Side-chain choices in a minibinder against a Pseudomonas metallopeptidase

The target is a reprolysin-like metallopeptidase of family M12B from Pseudomonas, or possibly one domain of it.

Target sequence: MNKGKTSQTIDKIKDGNIEKNEVAQNDALTPARHRRSLANDGQPDRPKKPILLLVYIHDDLNDHDKGKLYDNYFSWLETELEDISGRAVTVIFNSQSTTPKMTNYNYKNENAAEALRGWENKVKELKSKADTTFPFNPNLDKFLLLTRNGMNSSVAGIASNRGQSAMATIDSYLTPAHEIGHMFGATHEDSDIVYNGWWHDTIMKYDVNSPVRGNYYHFSEKNRDNIRIYLSQFD

Starting binder sequence: MKYLETLTPEEVKDGFREIMSFMPEELREELKEILRLYIAGSYKRMKPPMSSLNQKEKSYLKYLLILTAVDPEHFKPVLEEVIND

Predicted structure:
Amino acid sequence: MNKGKTSQTIDKIKDGNIEKNEVAQNDALTPARHRRSLANDGQPDRPKKPILLLVYIHDDLNDHDKGKLYDNYFSWLETELEDISGRAVTVIFNSQSTTPKMTNYNYKNENAAEALRGWENKVKELKSKADTTFPFNPNLDKFLLLTRNGMNSSVAGIASNRGQSAMATIDSYLTPAHEIGHMFGATHEDSDIVYNGWWHDTIMKYDVNSPVRGNYYHFSEKNRDNIRIYLSQFD
Amino acid sequence: MKYLETLTPEEVKDGFREIMSFMPEELREELKEILRLYIAGSYKRMKPPMSSLNQKEKSYLKYLLILTAVDPEHFKPVLEEVIND
């Protein structure tokens, strides 16, 4: 297949993200959410299928502590997605010791779209091994390659929009969550900035001023809605 | 449990035992039968019994089963021990 069937988003490297990568404590105040629908609240006996975030820790991160990777990049995202979706969300780390053919993928490529297609092929191969027995969920299981570096000097991450495959560097604490957001239907256009004594980027925010702003470890309300709409298609 | 990571065969075995401890005997035996069919090569995408499990436990069982399907060389031998519990 020479053309992708899903759209993709290339996320460029932001200058100065390292200085912004301090672990911000969760805000003292989380904005109140207004209810959008009461349908799910009135149906307590309809269980929703869980989300799995399958994170493949690239071999170039073998020197990184997995507990710190989880705490810095994923624990707050897990909570955010659970709050948005009403689904259980589980982060699964896979490393060189058990999936070397996934974690050794050569993601470095001047053509980021080609890098994503190669990763998509690795994911398809893995899924095919399980397909006849205990298959992955084709919509809710998301496959992220977590990398030390961007795909090239210009690209920090890339994802299949509303798809199952993404790659992201750890240079910014928001970058893995940002690419995961694309897989759930979140967009740059619906991002915002939150003020709580200083200006902070929500997860999908991306512009030249991001290095001087903090991080707000939540999606914007519009992107929370985009994620709910995407997930409403599934059991 | 904060997050899951790819498990050793011994950890997978302990994981199945833990999940089964949350099931009534009828569901445990149903899960064991699914595992017997899988080991025998006769399994056909049957849904494992999850009705007594909370959402995190369901995700954990799903993950254990997926591991056995994507890496049977490492994990099928462990399943034979679990079945005989």
């Amino acid at each position: 297949m020479n053309k992708g069937k899903t759209s993709q988003t290339i996320d460029k490297i932001k200058d100065g993200n390292i200085e912004k990568n301090e672990v911000a404590q969760n805000d003292a105040l989380t904005p109140a959410r207004h209810r959008r629908s009461l349908a799910n609240d009135g149906q307590p006996d309809r269980p929703k299928k869980p989300i799995l975030l399958l994170v493949y820790i690239h071999d170039d991160l073998n020197d990184h502590d997995k507990g710190k990777l989880y705490d810095n990049y994923f624990s707050w995202l897990e909570t955010e997605l659970e709050d948005i979706s009403g689904r259980a969300v589980t982060v699964i780390f896979n490393s060189q010791s058990t999936t070397p053919k996934m974690t050794n993928y050569n993601y470095k490529n001047e053509n980021a779209a080609e890098a994503l297609r190669g990763w998509e092929n690795k994911v398809k191969e893995l899924k095919s091994k399980a397909d006849t027995t205990f298959p992955f969920n084709p919509n809710l299981d998301k496959f992220l390659l977590l990398t030390r570096n961007g795909m090239n000097s210009s690209v920090a991450g890339i994802a299949s929009n509303r798809g199952q495959s993404a790659m992201a560097t750890i240079d910014s604490y928001l970058t893995p969550a940002h690419e995961i957001g694309h897989m759930f239907g979140a967009t740059h256009e619906d991002s915002d900035i939150v003020y709580n004594g200083w200006w902070h980027d929500t997860i999908m925010k991306y512009d030249v001023n991001s290095p001087v702003r903090g991080n707000y470890y939540h999606f914007s309300e519009k992107n929370r809605d985009n994620i709910r709409i995407y997930l409403s298609q599934f059991d | 449990m904060k997050y899951l990571e790819t498990l050793t065969p011994e950890e997978v075995k302990d994981g199945f035992r833990e999940i089964m401890s949350f099931m009534p005997e009828e569901l445990r035996e149903e899960l064991k039968e699914i595992l017997r069919l899988y080991i025998a090569g006769s399994y056909k995408r049957m849904k494992p019994p999850m009705s007594s499990l909370n959402q995190k436990e369901k995700s954990y069982l799903k993950y254990l089963l997926i591991l056995t399907a994507v890496d049977p060389e490492h994990f099928k031998p462990v399943l034979e021990e679990v079945i005989n519990d």

All structures and binding effects described here are inferred by computation, and none has been measured.

What happens when the binder's Tyr38, which lies in helix 2 against the target's Thr133 and Phe134, is mutated to Ile? The variant is expected to be a stronger binder and becomes the reference, the design on which further mutations are made and judged. Ile38 only grazes Phe134, but the binder's Pro48, Tyr63 and Ala69 now meet the target's Phe134, Phe136 and Thr133, respectively. A smaller side chain may let these neighbours settle against the target, although binder residues 3 and 4 lose some contact.

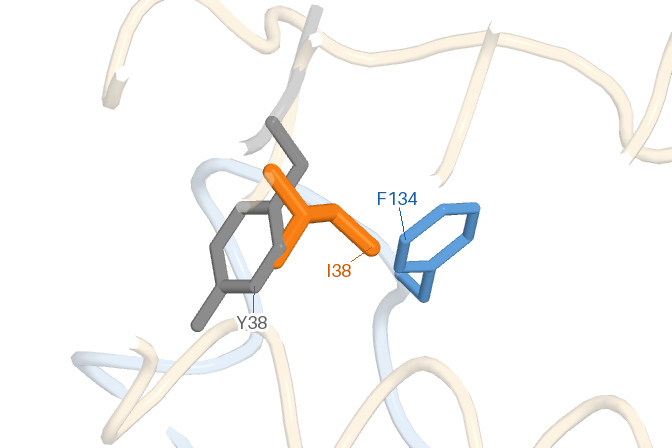
Tyr38 to Ile near target Phe134, with the old binder laid onto the new pose, the old side chain gray, the new one orange and target residues blue. Here and below, any dashes link polar atoms that lie close in one sampled model; the discussion ignores those that don't recur across predictions.

The binder's N-terminal loop now holds Tyr3 lightly against the target's Val91 and Ile92, so what does Tyr3 to Gln do? Predicted binding is about the same, and Tyr3 stays. Gln3 brushes target Tyr70, while binder Glu5 gains a backbone hydrogen bond with target Phe93. In this pose the loop may depend more on its backbone than on this side chain.

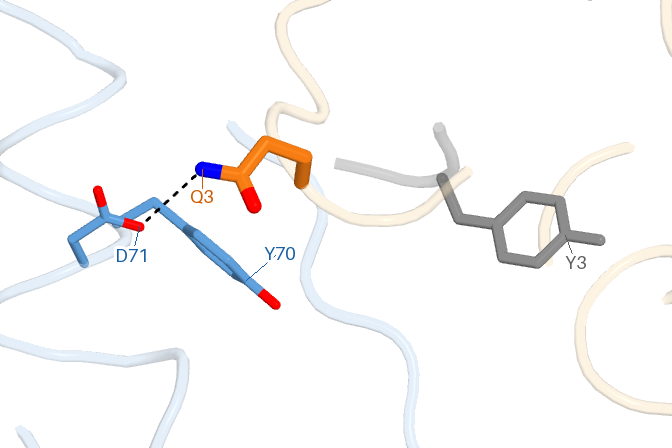
Tyr3 to Gln near target Tyr70 and Asp71, with the old binder laid onto the new pose.

In the same loop, Leu7 skims the target's Phe93, Asn94, Ser97 and Thr98. How does Leu7 to Ser fare? It is expected to give a far stronger binder, which becomes the reference. Ser7 rests against the target's Lys66 and Ser95, hydrogen bonds to Ser95 and uses its backbone to bond to Ser97. Binder Tyr3 also regains the target's Lys66, Gly67 and Phe93. A small polar residue probably suits this polar patch better than leucine, helping to seat the loop.

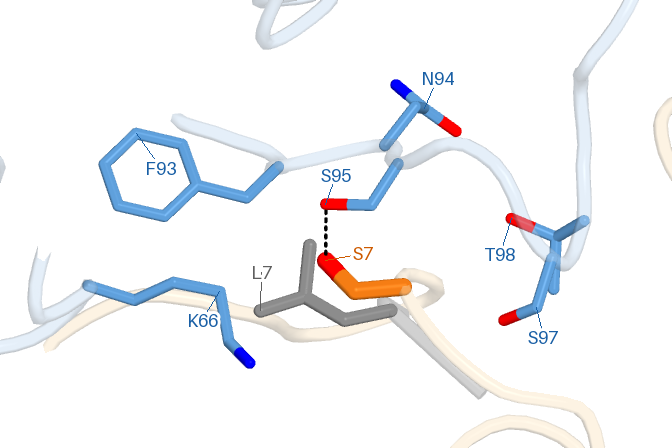
Leu7 to Ser among target Lys66, Phe93, Asn94, Ser95, Ser97 and Thr98.

Does branching matter in binder helix 3, where Leu65 leans on target Phe134? With Leu65 to Ile, expected binding hardly moves, and the reference stands. Ile65 keeps the contact, while other binder residues trade places around the ring. Either hydrophobic shape seems to serve.

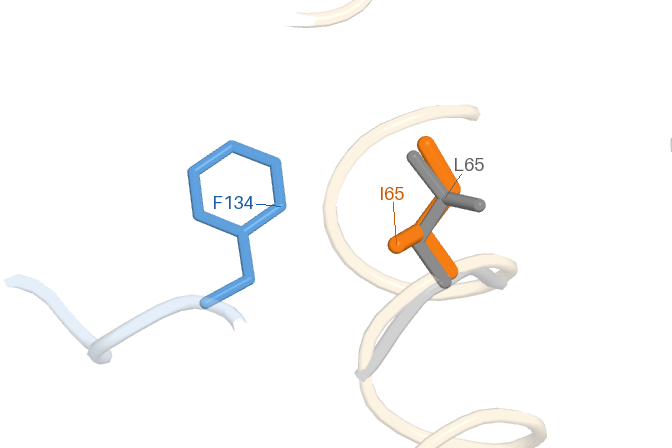
Leu65 to Ile beside target Phe134.

Next door, binder Ile66 lies against the target's Phe134 and Phe136. What follows from Ile66 to Val, which removes one carbon? A far weaker binder is expected, so Ile66 is kept. Val66 still touches both rings, but binder Ile38 loses its touch on Phe134, and the salt bridge from binder Lys62 to target Asp141 disappears. Isoleucine's bulk may set how the helix sits, though these changes only partly explain so large an effect.

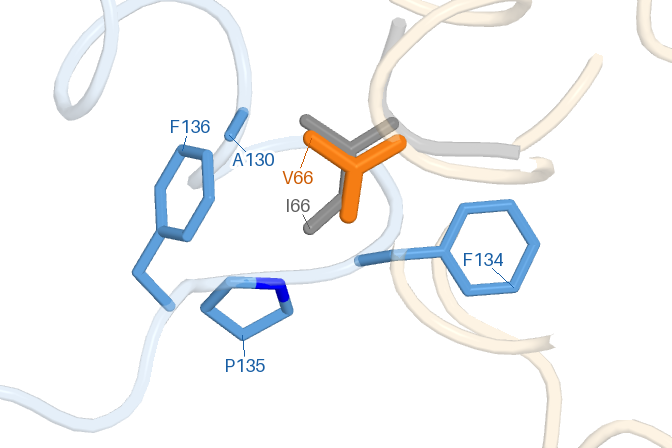
Ile66 to Val with target Ala130, Phe134, Pro135 and Phe136.

Binder Lys2 lies on target Tyr70 and bonds to it through the backbone, while binder Ser7 engages the target's Lys66, Ser95 and Ser97. What if Lys2 to Arg and Ser7 to Asp come together? The pair is expected to make a weaker binder and is set aside. Arg2 barely reaches Tyr70. Asp7 keeps Ser95 and forms a salt bridge with Lys66, but the binder's Glu5 and Glu11 lose theirs to that lysine. The new charge may simply displace existing partners, although neither mutation can be blamed alone.

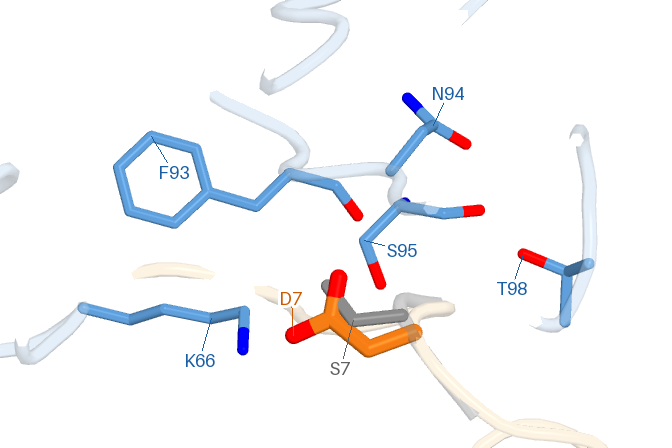
Ser7 to Asp among target Lys66, Phe93, Asn94, Ser95 and Thr98.

The next round pairs Glu5 to Asp with His74 to Gln. Glu5 has that salt bridge to target Lys66, and His74, in binder helix 4, hydrogen bonds to the backbone of target Ser97. Which way does the balance tip? This design is expected to be a stronger binder, and both mutations enter the reference. Asp5 makes only faint contact with the target's Lys66 and Phe93, while Gln74 lies against target Thr98 and bonds to its backbone. The binder's Tyr3, Pro9 and Tyr60 gain contact with the target's Val91, Thr98 and Thr90, respectively, as binder Leu4 and Ser7 give some up. A broader resettling may be responsible, and the credit cannot be divided.

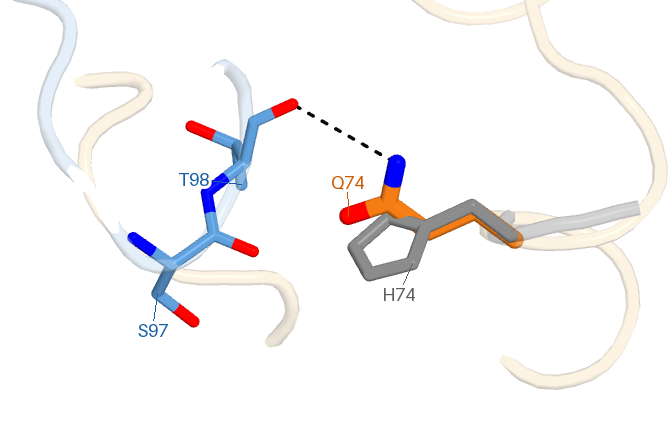
His74 to Gln beside target Ser97 and Thr98.

What of Val12 to His in binder helix 1, where valine just reaches target Thr98? The prediction is essentially unchanged, and Val12 remains. His12 finds no lasting partner on the target, which suggests that this position contributes little.

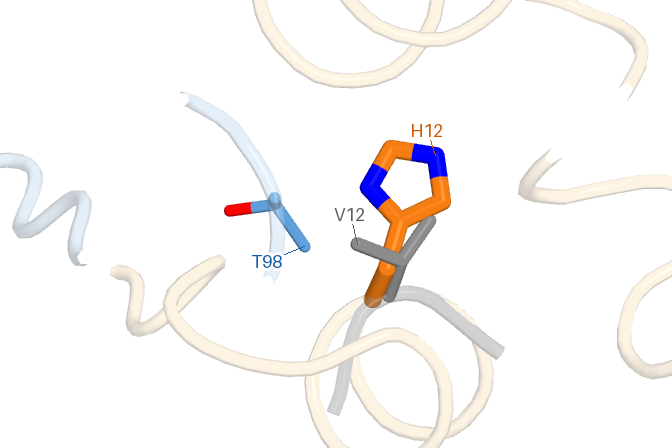
Val12 to His near target Thr98.

Binder Thr6 hydrogen bonds with the target's Phe93, Asn94 and Thr98, and Tyr60 in binder helix 3 covers target Thr90. What comes of Thr6 to Ala together with Tyr60 to Met? Neither a stronger nor a weaker binder is expected, so neither is adopted. Ala6 lacks the hydroxyl but retains the backbone bonds to Phe93 and Thr98, and Met60 still covers Thr90. Binder Ser7 adds a backbone bond with Phe93, so main-chain pairing may make up for what is lost.

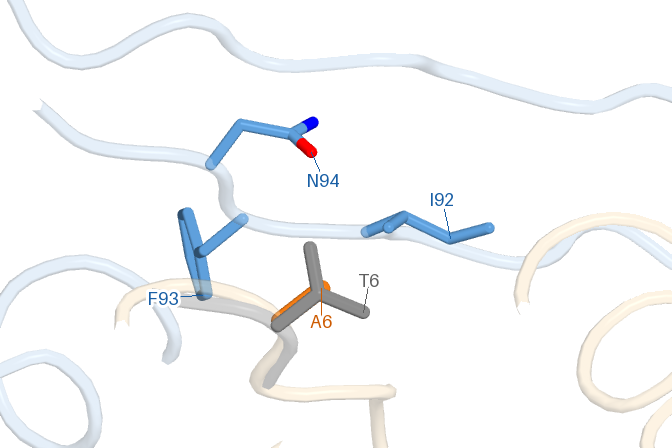
Thr6 to Ala alongside target Ile92, Phe93 and Asn94.

Binder Thr8 sits in the loop at the fringe of the target's Ser97 and Thr98. Does Thr8 to Ser alter anything? Predicted binding stays level, and the reference is retained. Ser8 touches the same residues just as lightly, so the threonine methyl group appears dispensable.

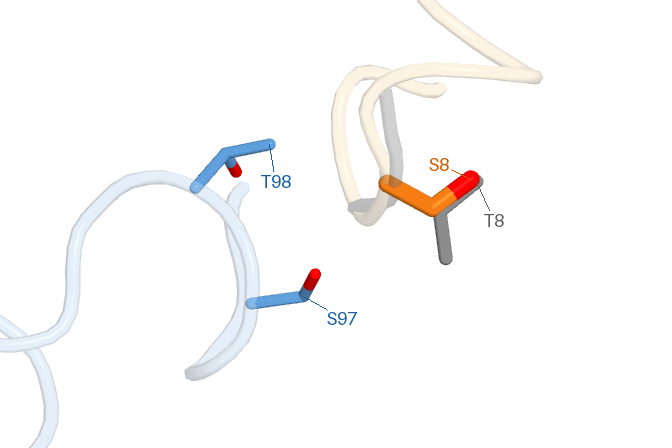
Thr8 to Ser near target Ser97 and Thr98.

In another binder loop, Tyr43 rests on the target's Thr133 and Phe134, and Lys44 brushes target Thr132. How do Tyr43 to Phe and Lys44 to Arg work as a pair? They are expected to bind much as the reference does and are not carried forward. Phe43 preserves the packing and Arg44 remains peripheral. The ring at position 43 probably matters more than its hydroxyl.

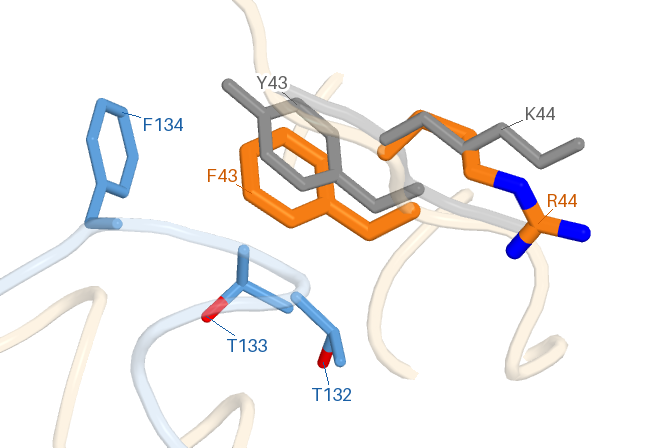
Tyr43 to Phe and Lys44 to Arg with target Thr132, Thr133 and Phe134.

Ser59, in binder helix 3, contacts the target's Leu52 and Thr90. What does Ser59 to Asn bring? No clear change in binding is predicted, and serine stays. Asn59 sits against the target's Pro50 and Thr90 and hydrogen bonds to Thr90 and the backbone of target Ile51. These bonds may only repay the cost of stripping water from the amide.

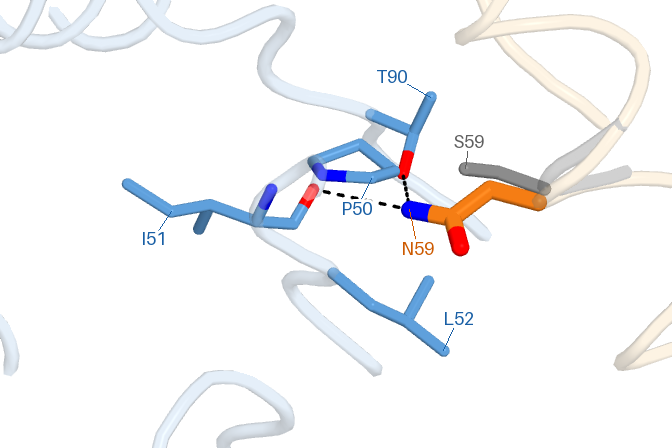
Ser59 to Asn among target Pro50, Ile51, Leu52 and Thr90.

Back at the edge of the target's Ser97 and Thr98, what about the binder's Thr8 to Asn? Expected binding is again comparable, leaving Thr8 in place. Asn8 is just as loosely engaged, and binder Arg45 loses its bond to the backbone of target Asp131. Position 8 seems indifferent among these small polar residues.

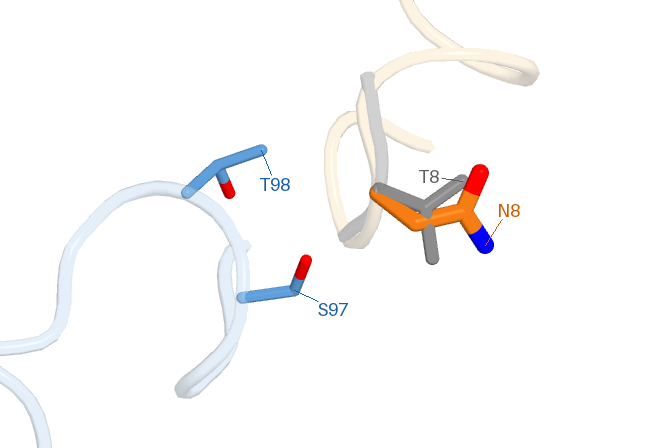
Thr8 to Asn near target Ser97 and Thr98.

Lys56, in binder helix 3, forms salt bridges with the target's Glu78 and Glu82 and touches its Thr90, while binder Gln74 bonds to target Thr98. Where do Lys56 to Ser and Gln74 to Leu lead? The variant is expected to bind about equally well, and the reference holds. Ser56 gives up the salt bridges, and Leu74 lies on Thr98 without a hydrogen bond. Salt bridges exposed to water often yield little net energy, which may apply here, although the mutations could also offset each other.

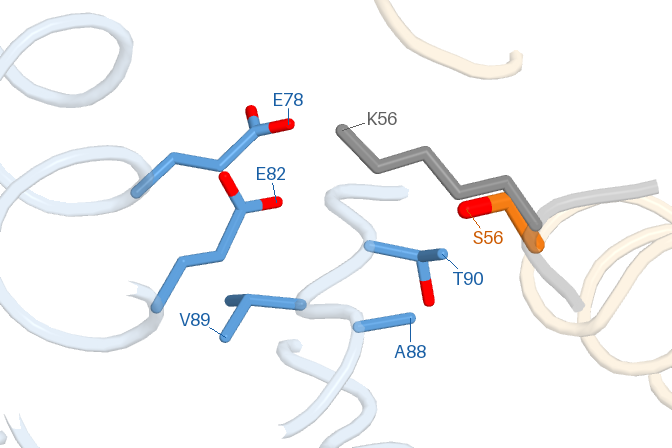
Lys56 to Ser with target Glu78, Glu82, Ala88, Val89 and Thr90.

Phe75 in binder helix 4 also leans on target Thr98, so what is the effect of Phe75 to Leu? Computed binding is much the same, and Phe75 is retained. Leu75 scarcely reaches Thr98, while the binder's Thr8 and Ile38 gain contact with the target's Ser97 and Phe134, respectively. The ring's contribution may be small or easily replaced.

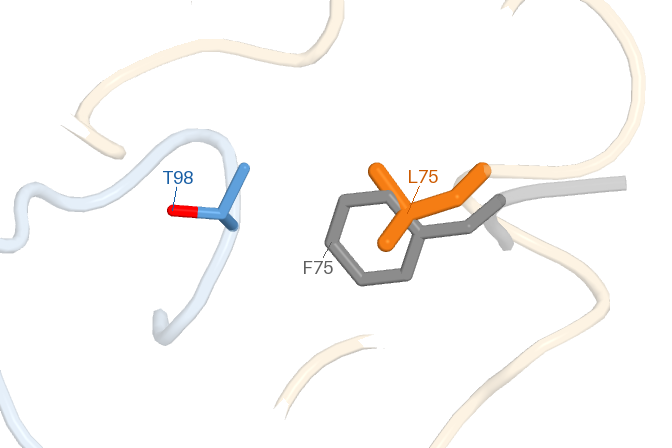
Phe75 to Leu beside target Thr98.

How does the binder respond to Gln74 to Tyr, given that glutamine both touches and bonds to target Thr98? The predictions put the two roughly level, so Gln74 stays. Tyr74 still meets Thr98 but bonds to target Ser97 instead, and binder Ser7 loses its bond to target Ser95. This site apparently accepts varied side chains, which cautions against crediting glutamine alone for the earlier gain.

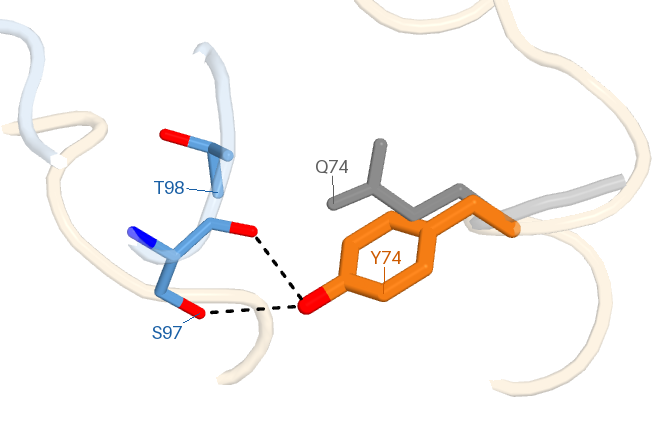
Gln74 to Tyr beside target Ser97 and Thr98.

With Asp5 and Gln74 now in the binder, how do Lys2 to Arg and Ser7 to Asp fare? Here Lys2 rests on target Tyr70, and the Ser7 backbone bonds to target Ser95. Once more a weaker binder is expected, and the pair is dropped. Asp7 gains a salt bridge to target Lys66 and bonds to the target backbone at Asn94 and Ser95, yet Arg2 loosens from Tyr70. The binder's Tyr3 and Leu4 also lose hydrogen bonds to the target's Gly67 and Val91, respectively. Disturbing the start of the loop may outweigh the new bonds, though the cause cannot be assigned to either mutation.

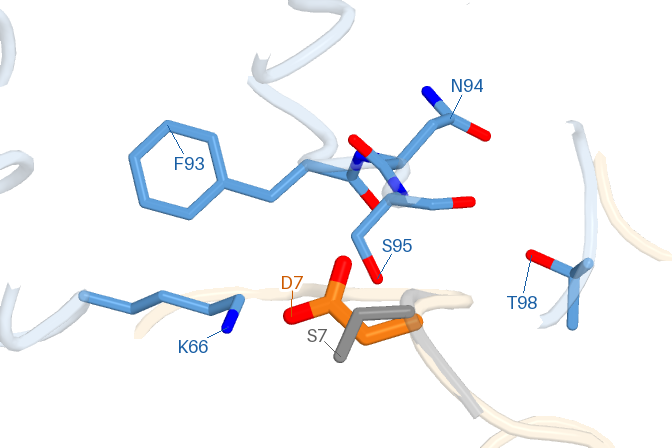
Ser7 to Asp with target Lys66, Phe93, Asn94, Ser95 and Thr98.

The best design of the series carries Glu5 to Asp, Leu7 to Ser, Tyr38 to Ile and His74 to Gln. It is expected to be a far stronger binder than the starting design, and its interface is modelled with confidence.

Final binder sequence: MKYLDTSTPEEVKDGFREIMSFMPEELREELKEILRLIIAGSYKRMKPPMSSLNQKEKSYLKYLLILTAVDPEQFKPVLEEVIND

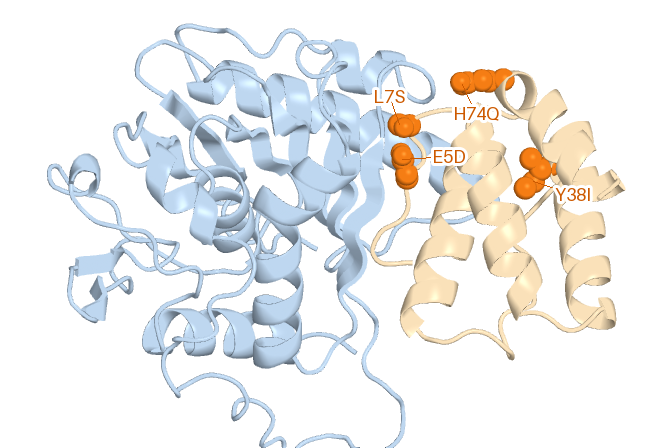
The whole final complex, with the target pale blue, the binder pale orange and side chains that differ from the start as orange spheres.

What, then, does this target want from a binder? The predictions favor an extended loop whose backbone, at binder positions 4 and 6, pairs with the target strand at Val91 and Phe93, with binder Lys2 and Tyr3 against target Tyr70. At binder position 7 they strongly prefer small, polar serine to leucine. They also favor hydrophobic cover for the target's Phe134 and Phe136, supplied by the binder's Ile66 along with Tyr43, Pro48, Tyr63, Leu65 and Ala69, and with isoleucine preferred to tyrosine at position 38. Binder Asp5 and Gln74 are favored as a pair.

The changes to avoid, by these predictions, are shortening binder Ile66 to valine and combining Arg2 with Asp7. Binder positions 8, 12, 59, 65, 74 and 75 tolerate the alternatives tried, and an added hydrogen bond or salt bridge does not by itself make for stronger predicted binding.